Designing a minibinder against the immunity protein Imm1

The surface we are covering today belongs to Imm1, an immunity protein from Pedobacter. It is built from strands and the loops around them, and it mixes hydrophobic side chains with polar and charged ones and several glycines. Our binder is a helical protein of 70 residues. Nothing here comes from experiment: the structures and the effects on binding are all computational predictions.

Here is the target: MKLYFDHWNKNRDEGSEIEINSTNVNDIPSYLKRLNQKEFTQISINEKNSSLMIGGGNKSYVCTFIVGDNEQYFNLVNVKNNSNDDVEVVTGGQGGIFEQRIVVELPLALEAMQYYILNGEKKPELVWDED

And here is the starting binder: MRRRLRRRIRRYLYFQLRARPKPPDDDALDFAFDLLDILDEDGDDEEVRELKEKIRELIRRYEEVKEEEQ

Predicted structure:
Amino acid sequence: MKLYFDHWNKNRDEGSEIEINSTNVNDIPSYLKRLNQKEFTQISINEKNSSLMIGGGNKSYVCTFIVGDNEQYFNLVNVKNNSNDDVEVVTGGQGGIFEQRIVVELPLALEAMQYYILNGEKKPELVWDED
Amino acid sequence: MRRRLRRRIRRYLYFQLRARPKPPDDDALDFAFDLLDILDEDGDDEEVRELKEKIRELIRRYEEVKEEEQ
């Protein structure tokens, strides 16, 4: 299981990849928490047949679970938000406009990430919407 | 190594195409064109062609939003 994180310097992504293991697993949440929609805008946690990708930072995150060789994508749903407003989120170093329904705050993004690190799966108590 | 690069590009493209684009800065356009060049060097198979078409779609969307801003 590997963590990728980005690091933008103008048009260059100087990000890196690290192995997740028993010596560093408790430090992995810090990579999500440092996302700031500027130079740190995206992480992914990768296994052989699945991944969890999280973009954004500060108060706005988009969390996508991916199964197979990028054939199925599932977005984490913000079930407490009935607004139809759009939200600007920087992912992959570039700003985009997402519907607020798939934009979550840090606690929910953390919950999805921690479950995925332990189990390699979507957390079943959370709501996911297939794209 | 080649598979990891293509996977990173595909995931980058997912977010960029999933969102409605904002007007890009020059750095965003430069990065998109650089991805086309990187993919040309990586191969000429069906996956490379698919990824390049997604990048061309992203560039088309960027150009449309730039025109609307003006």
């Amino acid at each position: 299981m590997k963590l990728y994180f980005d690091h933008w310097n103008k048009n260059r992504d100087e990000g890196s990849e690290i192995e997740i293991n028993s010596t560093n697993v408790n430090d992995i949440p810090s990579y999500l928490k440092r996302l700031n929609q500027k130079e740190f805008t995206q992480i992914s946690i990768n296994e052989k047949n699945s991944s969890l990708m999280i973009g954004g930072g500060n108060k706005s995150y988009v969390c996508t679970f991916i199964v197979g060789d990028n054939e199925q994508y599932f977005n984490l749903v913000n079930v407490k938000n009935n607004s139809n407003d759009d939200v600007e989120v920087v992912t992959g170093g570039q700003g985009g406009i997402f519907e607020q329904r798939i934009v979550v705050e840090l606690p929910l993004a953390l919950e999805a990430m921690q479950y995925y690190i332990l189990n390699g799966e979507k957390k079943p108590e959370l709501v996911w919407d297939e794209d | 190594m080649r598979r990891r690069l293509r996977r990173r590009i595909r995931r980058y493209l997912y977010f960029q195409l999933r969102a409605r684009p904002k007007p890009p800065d020059d750095d965003a356009l430069d990065f998109a064109f650089d991805l086309l060049d990187i993919l040309d060097e990586d191969g000429d198979d069906e996956e490379v062609r698919e990824l390049k078409e997604k990048i061309r779609e992203l560039i088309r969307r960027y150009e449309e939003v730039k025109e609307e801003e003006q």

The binder lays its first helix across the target's strands, and the following loop and second helix add further contacts. We begin with this design as the current lead, and each variant is made from the lead of the moment and compared with it.

We start with R18K/A19I, and the predicted interaction with the target suffers badly. In the lead, binder R18 forms salt bridges with target E99 and D131, while binder A19 rests against target G96 and F98. The variant cannot be placed reliably on the target. Lysine may bridge the acids less well, or isoleucine may be too bulky, but we cannot separate the two.

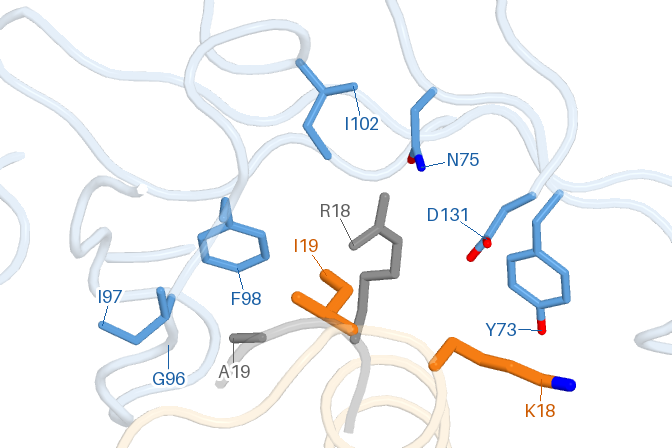
R18K/A19I near target G96, F98 and D131, with old side chains in gray, new ones in orange and target residues in blue. Here and below, any dashes link polar atoms that lie close in one sampled model; the text follows the consensus of the predictions, so the two can differ.

Variant R11P/Q16E is predicted to lower affinity sharply. Binder R11 normally hydrogen-bonds to target N46 and S51, and binder Q16 to the backbone of target T91. There is no dependable model of the new contacts. Proline inside the first helix is a natural suspect, since it breaks helical hydrogen bonding, though the glutamate may contribute.

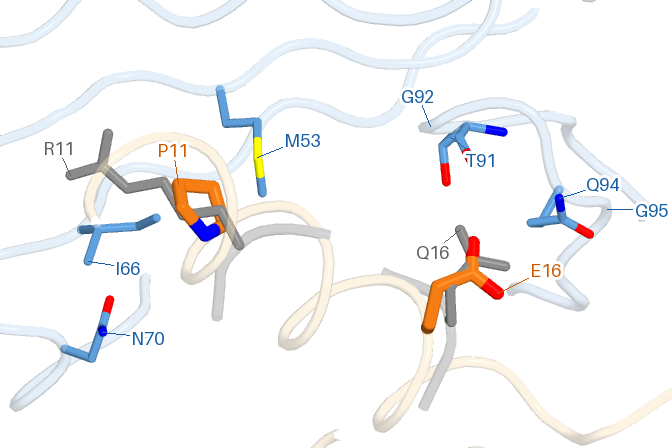
R11P/Q16E with target M53, I66 and T91.

The A19Y variant is expected to bind the target far worse. This time the alanine just past the first helix changes alone, and no convincing bound arrangement emerges. I infer that the space beside target G96 and F98 takes a methyl group but has no room for a ring.

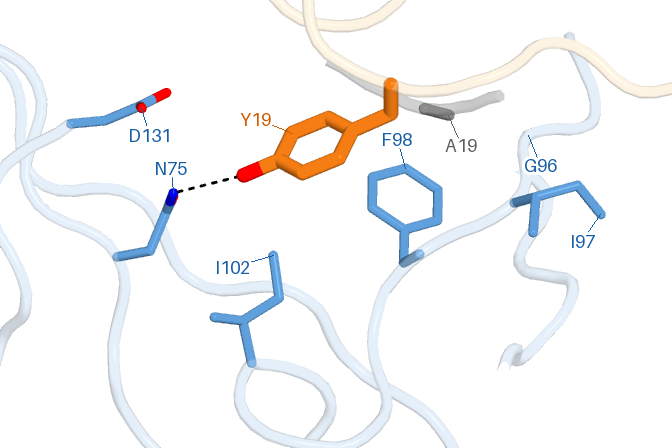
A19Y with target G96, I97 and F98.

The Y12F/A19E form of the binder is modelled as gripping far less tightly. Binder Y12, which lies against target G92 in the lead, loses its hydroxyl, and position 19 gains both size and charge. The variant's placement is uncertain. Crowding at 19 would fit what we just saw, without clearing Y12F.

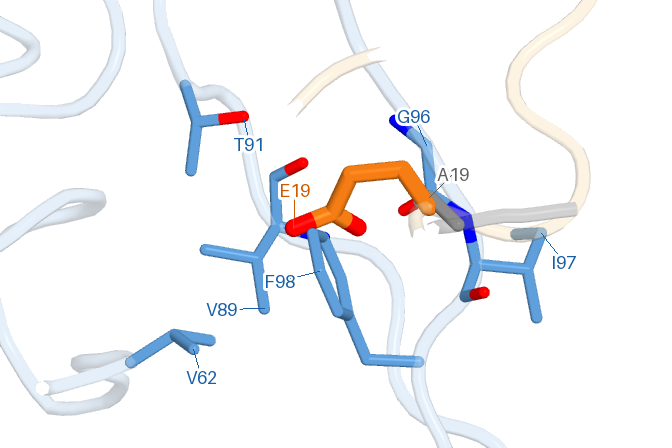
A19E laid onto the earlier design's pose, with target T91, G96 and F98.

With Y14F, the computed interaction suffers greatly. This first-helix ring still sits against target M53, T64 and Y73, and now touches I66 too, but its hydrogen bonds to target N75 and D131 are gone. Some contacts shift elsewhere along the helix as well. The simplest reading is that hydrophobic contact cannot make up for a hydroxyl with good polar partners.

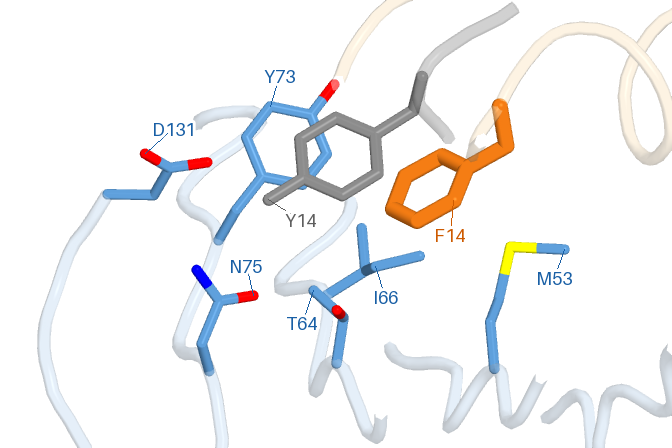
Y14F among target M53, Y73, N75 and D131.

Variant Y14E/Q16L is predicted to be strongly affinity-lowering. Binder E14 finds a hydrogen bond to target N70 but gives up those to N75 and D131, along with the contact to T64. Binder L16 touches target Q94 instead of bonding to the T91 backbone. Both positions lose their original polar partners, so either could be responsible.

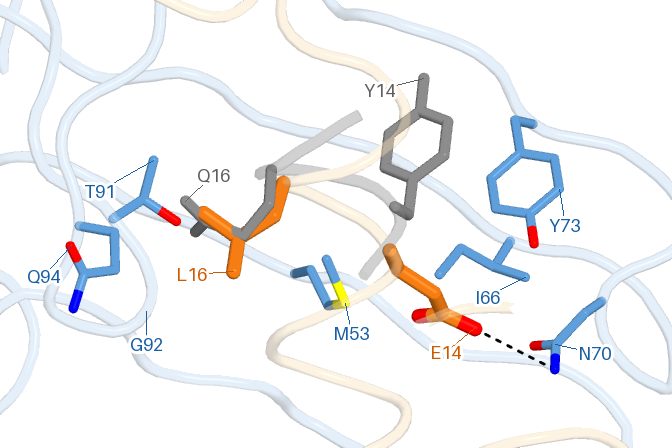
Y14E/Q16L with target M53, N70, Y73, T91 and Q94.

The F15Y variant is expected to bind the target better. This first-helix ring nestles among target Q42, M53, V62, T91 and F98. Tyrosine keeps those neighbors, loses touch with G55, and adds hydrogen bonds to target T64 and the backbones of M53 and V62. A largely hydrophobic pocket apparently has polar groups ready to receive a hydroxyl. F15Y becomes the current lead.

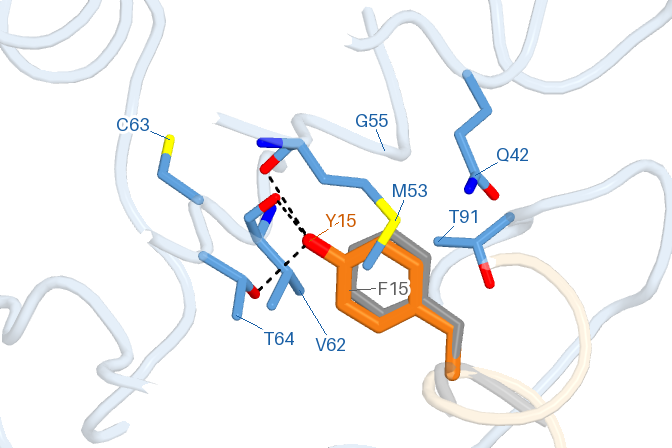
F15Y among target Q42, M53, V62 and T64.

The R20L/A28M form has a far weaker predicted grip. In the lead, R20 in the binder's loop forms a salt bridge with target D86 and pairs backbone to backbone with target I97, while A28 in the second helix only grazes target Q94. Leucine cannot keep that salt bridge, but with no trustworthy structure for the variant, a cost from methionine remains possible too.

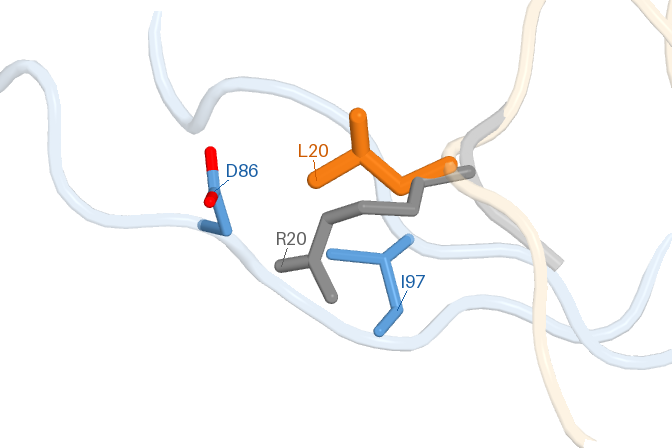
R20L with target D86 and I97.

For D27A/A28T, the modelled interaction is essentially unaffected. On the second helix, binder A27 keeps contact with target N11 but loses K10, and binder T28 gains a hydrogen bond to target Q94. These positions may be tolerant, or the effects may cancel. Neither edit is carried forward.

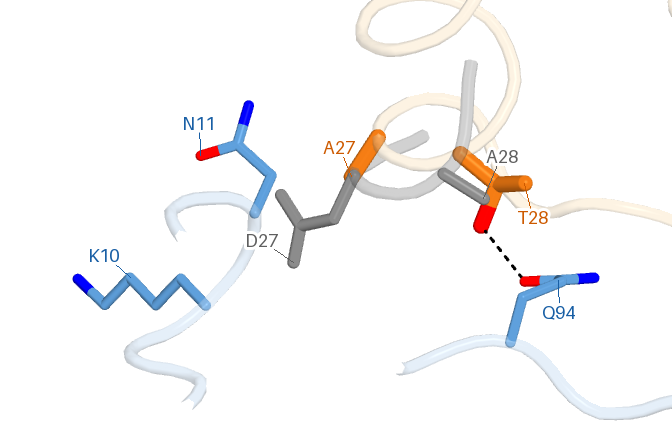
D27A/A28T with target K10, N11 and Q94.

Variant R11Q/F31Y is computed to enhance affinity. Binder position 11 trades hydrogen bonds with target S51 and N70 for bonds with the strand residues S44 and N46, staying against M53 while leaving I66. Binder Y31 leans on target W8, as phenylalanine did. The visible change suggests that a shorter, neutral amide suits position 11, but neither edit is tested alone. Both join F15Y in the current lead.

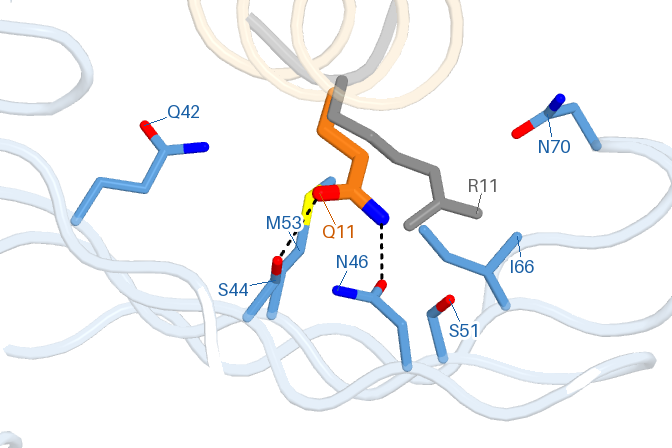
R11Q with target S44, N46, S51, M53 and N70.

The Y12D/Q16V variant is predicted to bind far worse. It removes the binder's ring beside target G92 and the amide that hydrogen-bonds to target T91, and its position on the target is unresolved. Aspartate and valine are also relatively poor helix formers, so the cost could lie in the contacts, the helix or both.

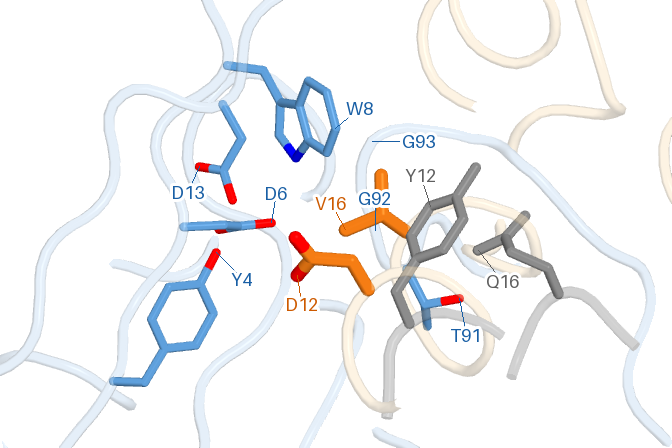
Y12D/Q16V laid onto the earlier design's pose, with target W8, D13, T91 and G92.

The Q16L/K22N form is expected to grip the target less tightly. Binder L16 again exchanges hydrogen bonding with target T91 for contact with Q94. In the binder's loop, N22 makes a hydrogen bond to target E88 where lysine made a salt bridge, and the second helix loses its contacts with target K10 and N11. Any of these losses could matter.

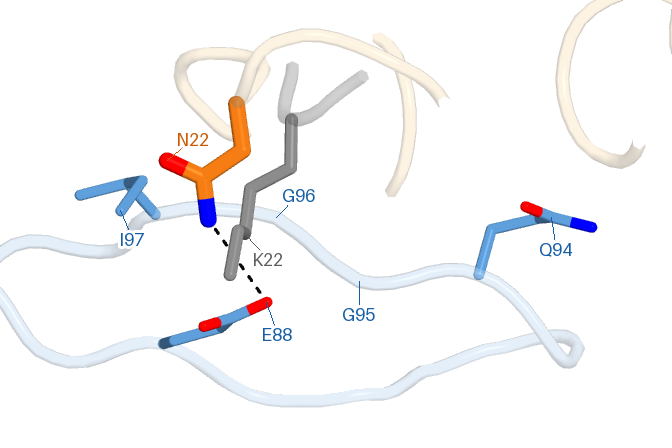
K22N with target E88, G95 and I97.

With R7L/R8Q, the predicted interaction hardly changes. Binder position 7 loses a salt bridge to target E17 but still touches N46, and binder position 8 stays against target Y4. These two charges early in the first helix seem dispensable. The current lead stays as it is.

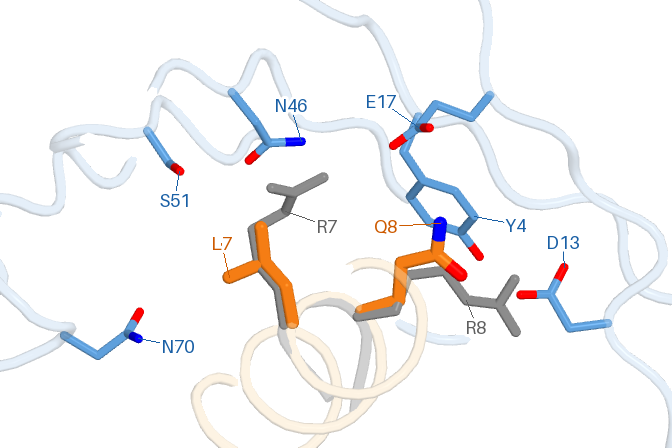
R7L/R8Q with target Y4, E17 and N46.

Variant A19N/Y31W comes out with much lower computed affinity. Binder N19 keeps contact with target F98 but loses G96. Binder W31 still meets target W8, although nearby D27 and D30 on the binder lose contacts with target K10 and N11, respectively. The result fits a need for a small residue at 19, but the larger ring at 31 may share the blame.

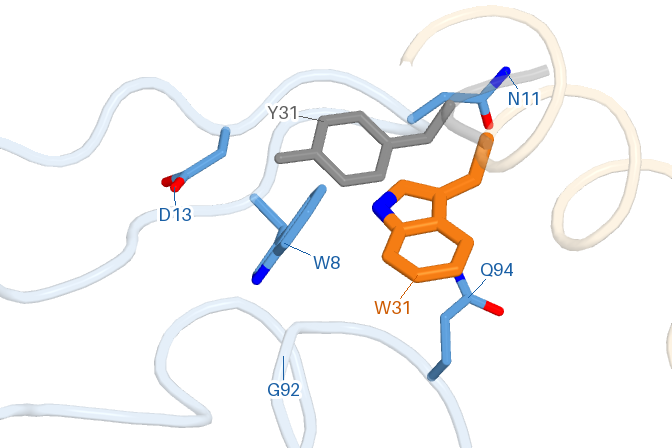
Y31W with target W8, N11 and Q94.

The R8K variant is modelled as binding about as well as the current lead. Lysine keeps the contact with target Y4 and adds a salt bridge to target D13. That new pairing brings no clear benefit, perhaps because water competes for both charges, and the edit is not kept.

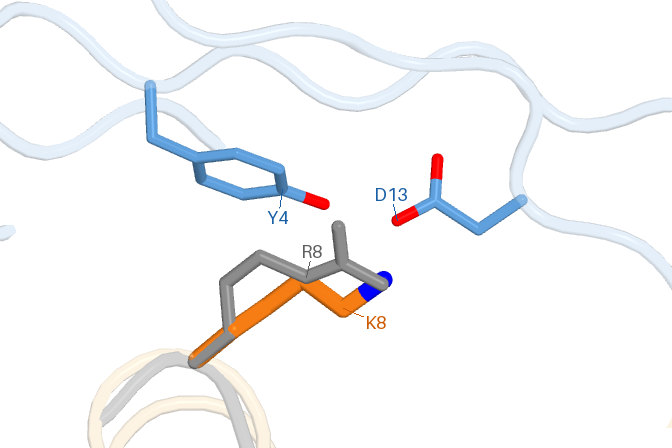
R8K with target Y4 and D13.

The R4E/D25T form is predicted to grip the target more tightly. Near the start of the first helix, binder R4 pairs with target E17 but sits close to the positive target K2. Glutamate reverses this, pairing with K2 while lying near the negative E17. In the loop, binder T25 makes a backbone hydrogen bond to target Q94, which aspartate only brushed. Binder R7 also gains a hydrogen bond to target N46, and binder R10 leaves target N70 for a salt bridge with E71. The gain could come from either edit, directly or through these shifts, and both are kept.

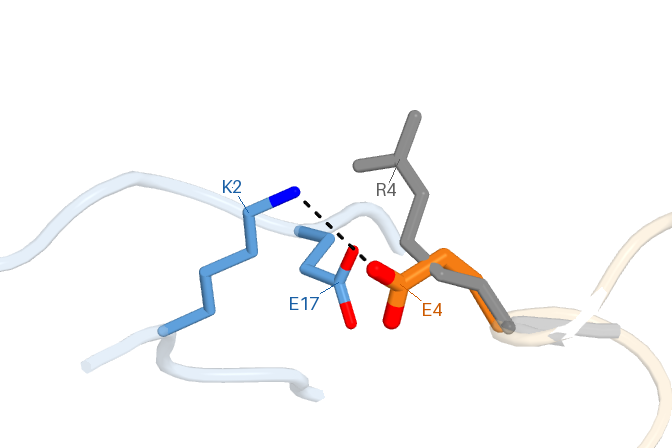
R4E with target K2 and E17.

That gives us the best design overall, R4E/R11Q/F15Y/D25T/F31Y. It is predicted to bind far better than the starting binder, and its interface is modelled with confidence.

Here is its sequence: MRRELRRRIRQYLYYQLRARPKPPTDDALDYAFDLLDILDEDGDDEEVRELKEKIRELIRRYEEVKEEEQ

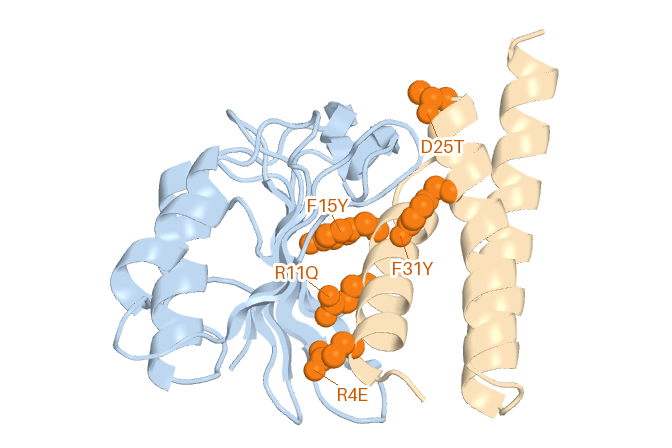
The whole final complex, with the target in pale blue, the binder in pale orange and the side chains that differ from the start as orange spheres.

So what does this target want? The clearest lessons come from single edits. The predictions favor tyrosines at binder positions 14 and 15, with both rings against target M53 and both hydroxyls engaged: the first with target N75 and D131, the second with target T64 and the neighboring strand backbones. They also favor alanine at binder position 19, beside target G96 and F98. Every variant with something larger there fares far worse, although only tyrosine is tested alone.

The paired edits give softer advice. On the binder, the predictions favor glutamine at 11, reaching target S44 and N46, together with tyrosine at 31 against target W8. They favor glutamate at 4, facing target K2, together with threonine at 25 beside target Q94. They support keeping the ring at 12, the glutamine at 16 for target T91, and the binder's positive R18, R20 and K22 opposite the target's acidic E99, D131, D86 and E88. Binder positions 7, 8, 27 and 28 appear more forgiving. The changes to avoid, on these predictions, are adding bulk at 19, removing the hydroxyl at 14 and, more tentatively, destabilizing the first helix or giving up the polar contacts from positions 16 through 22.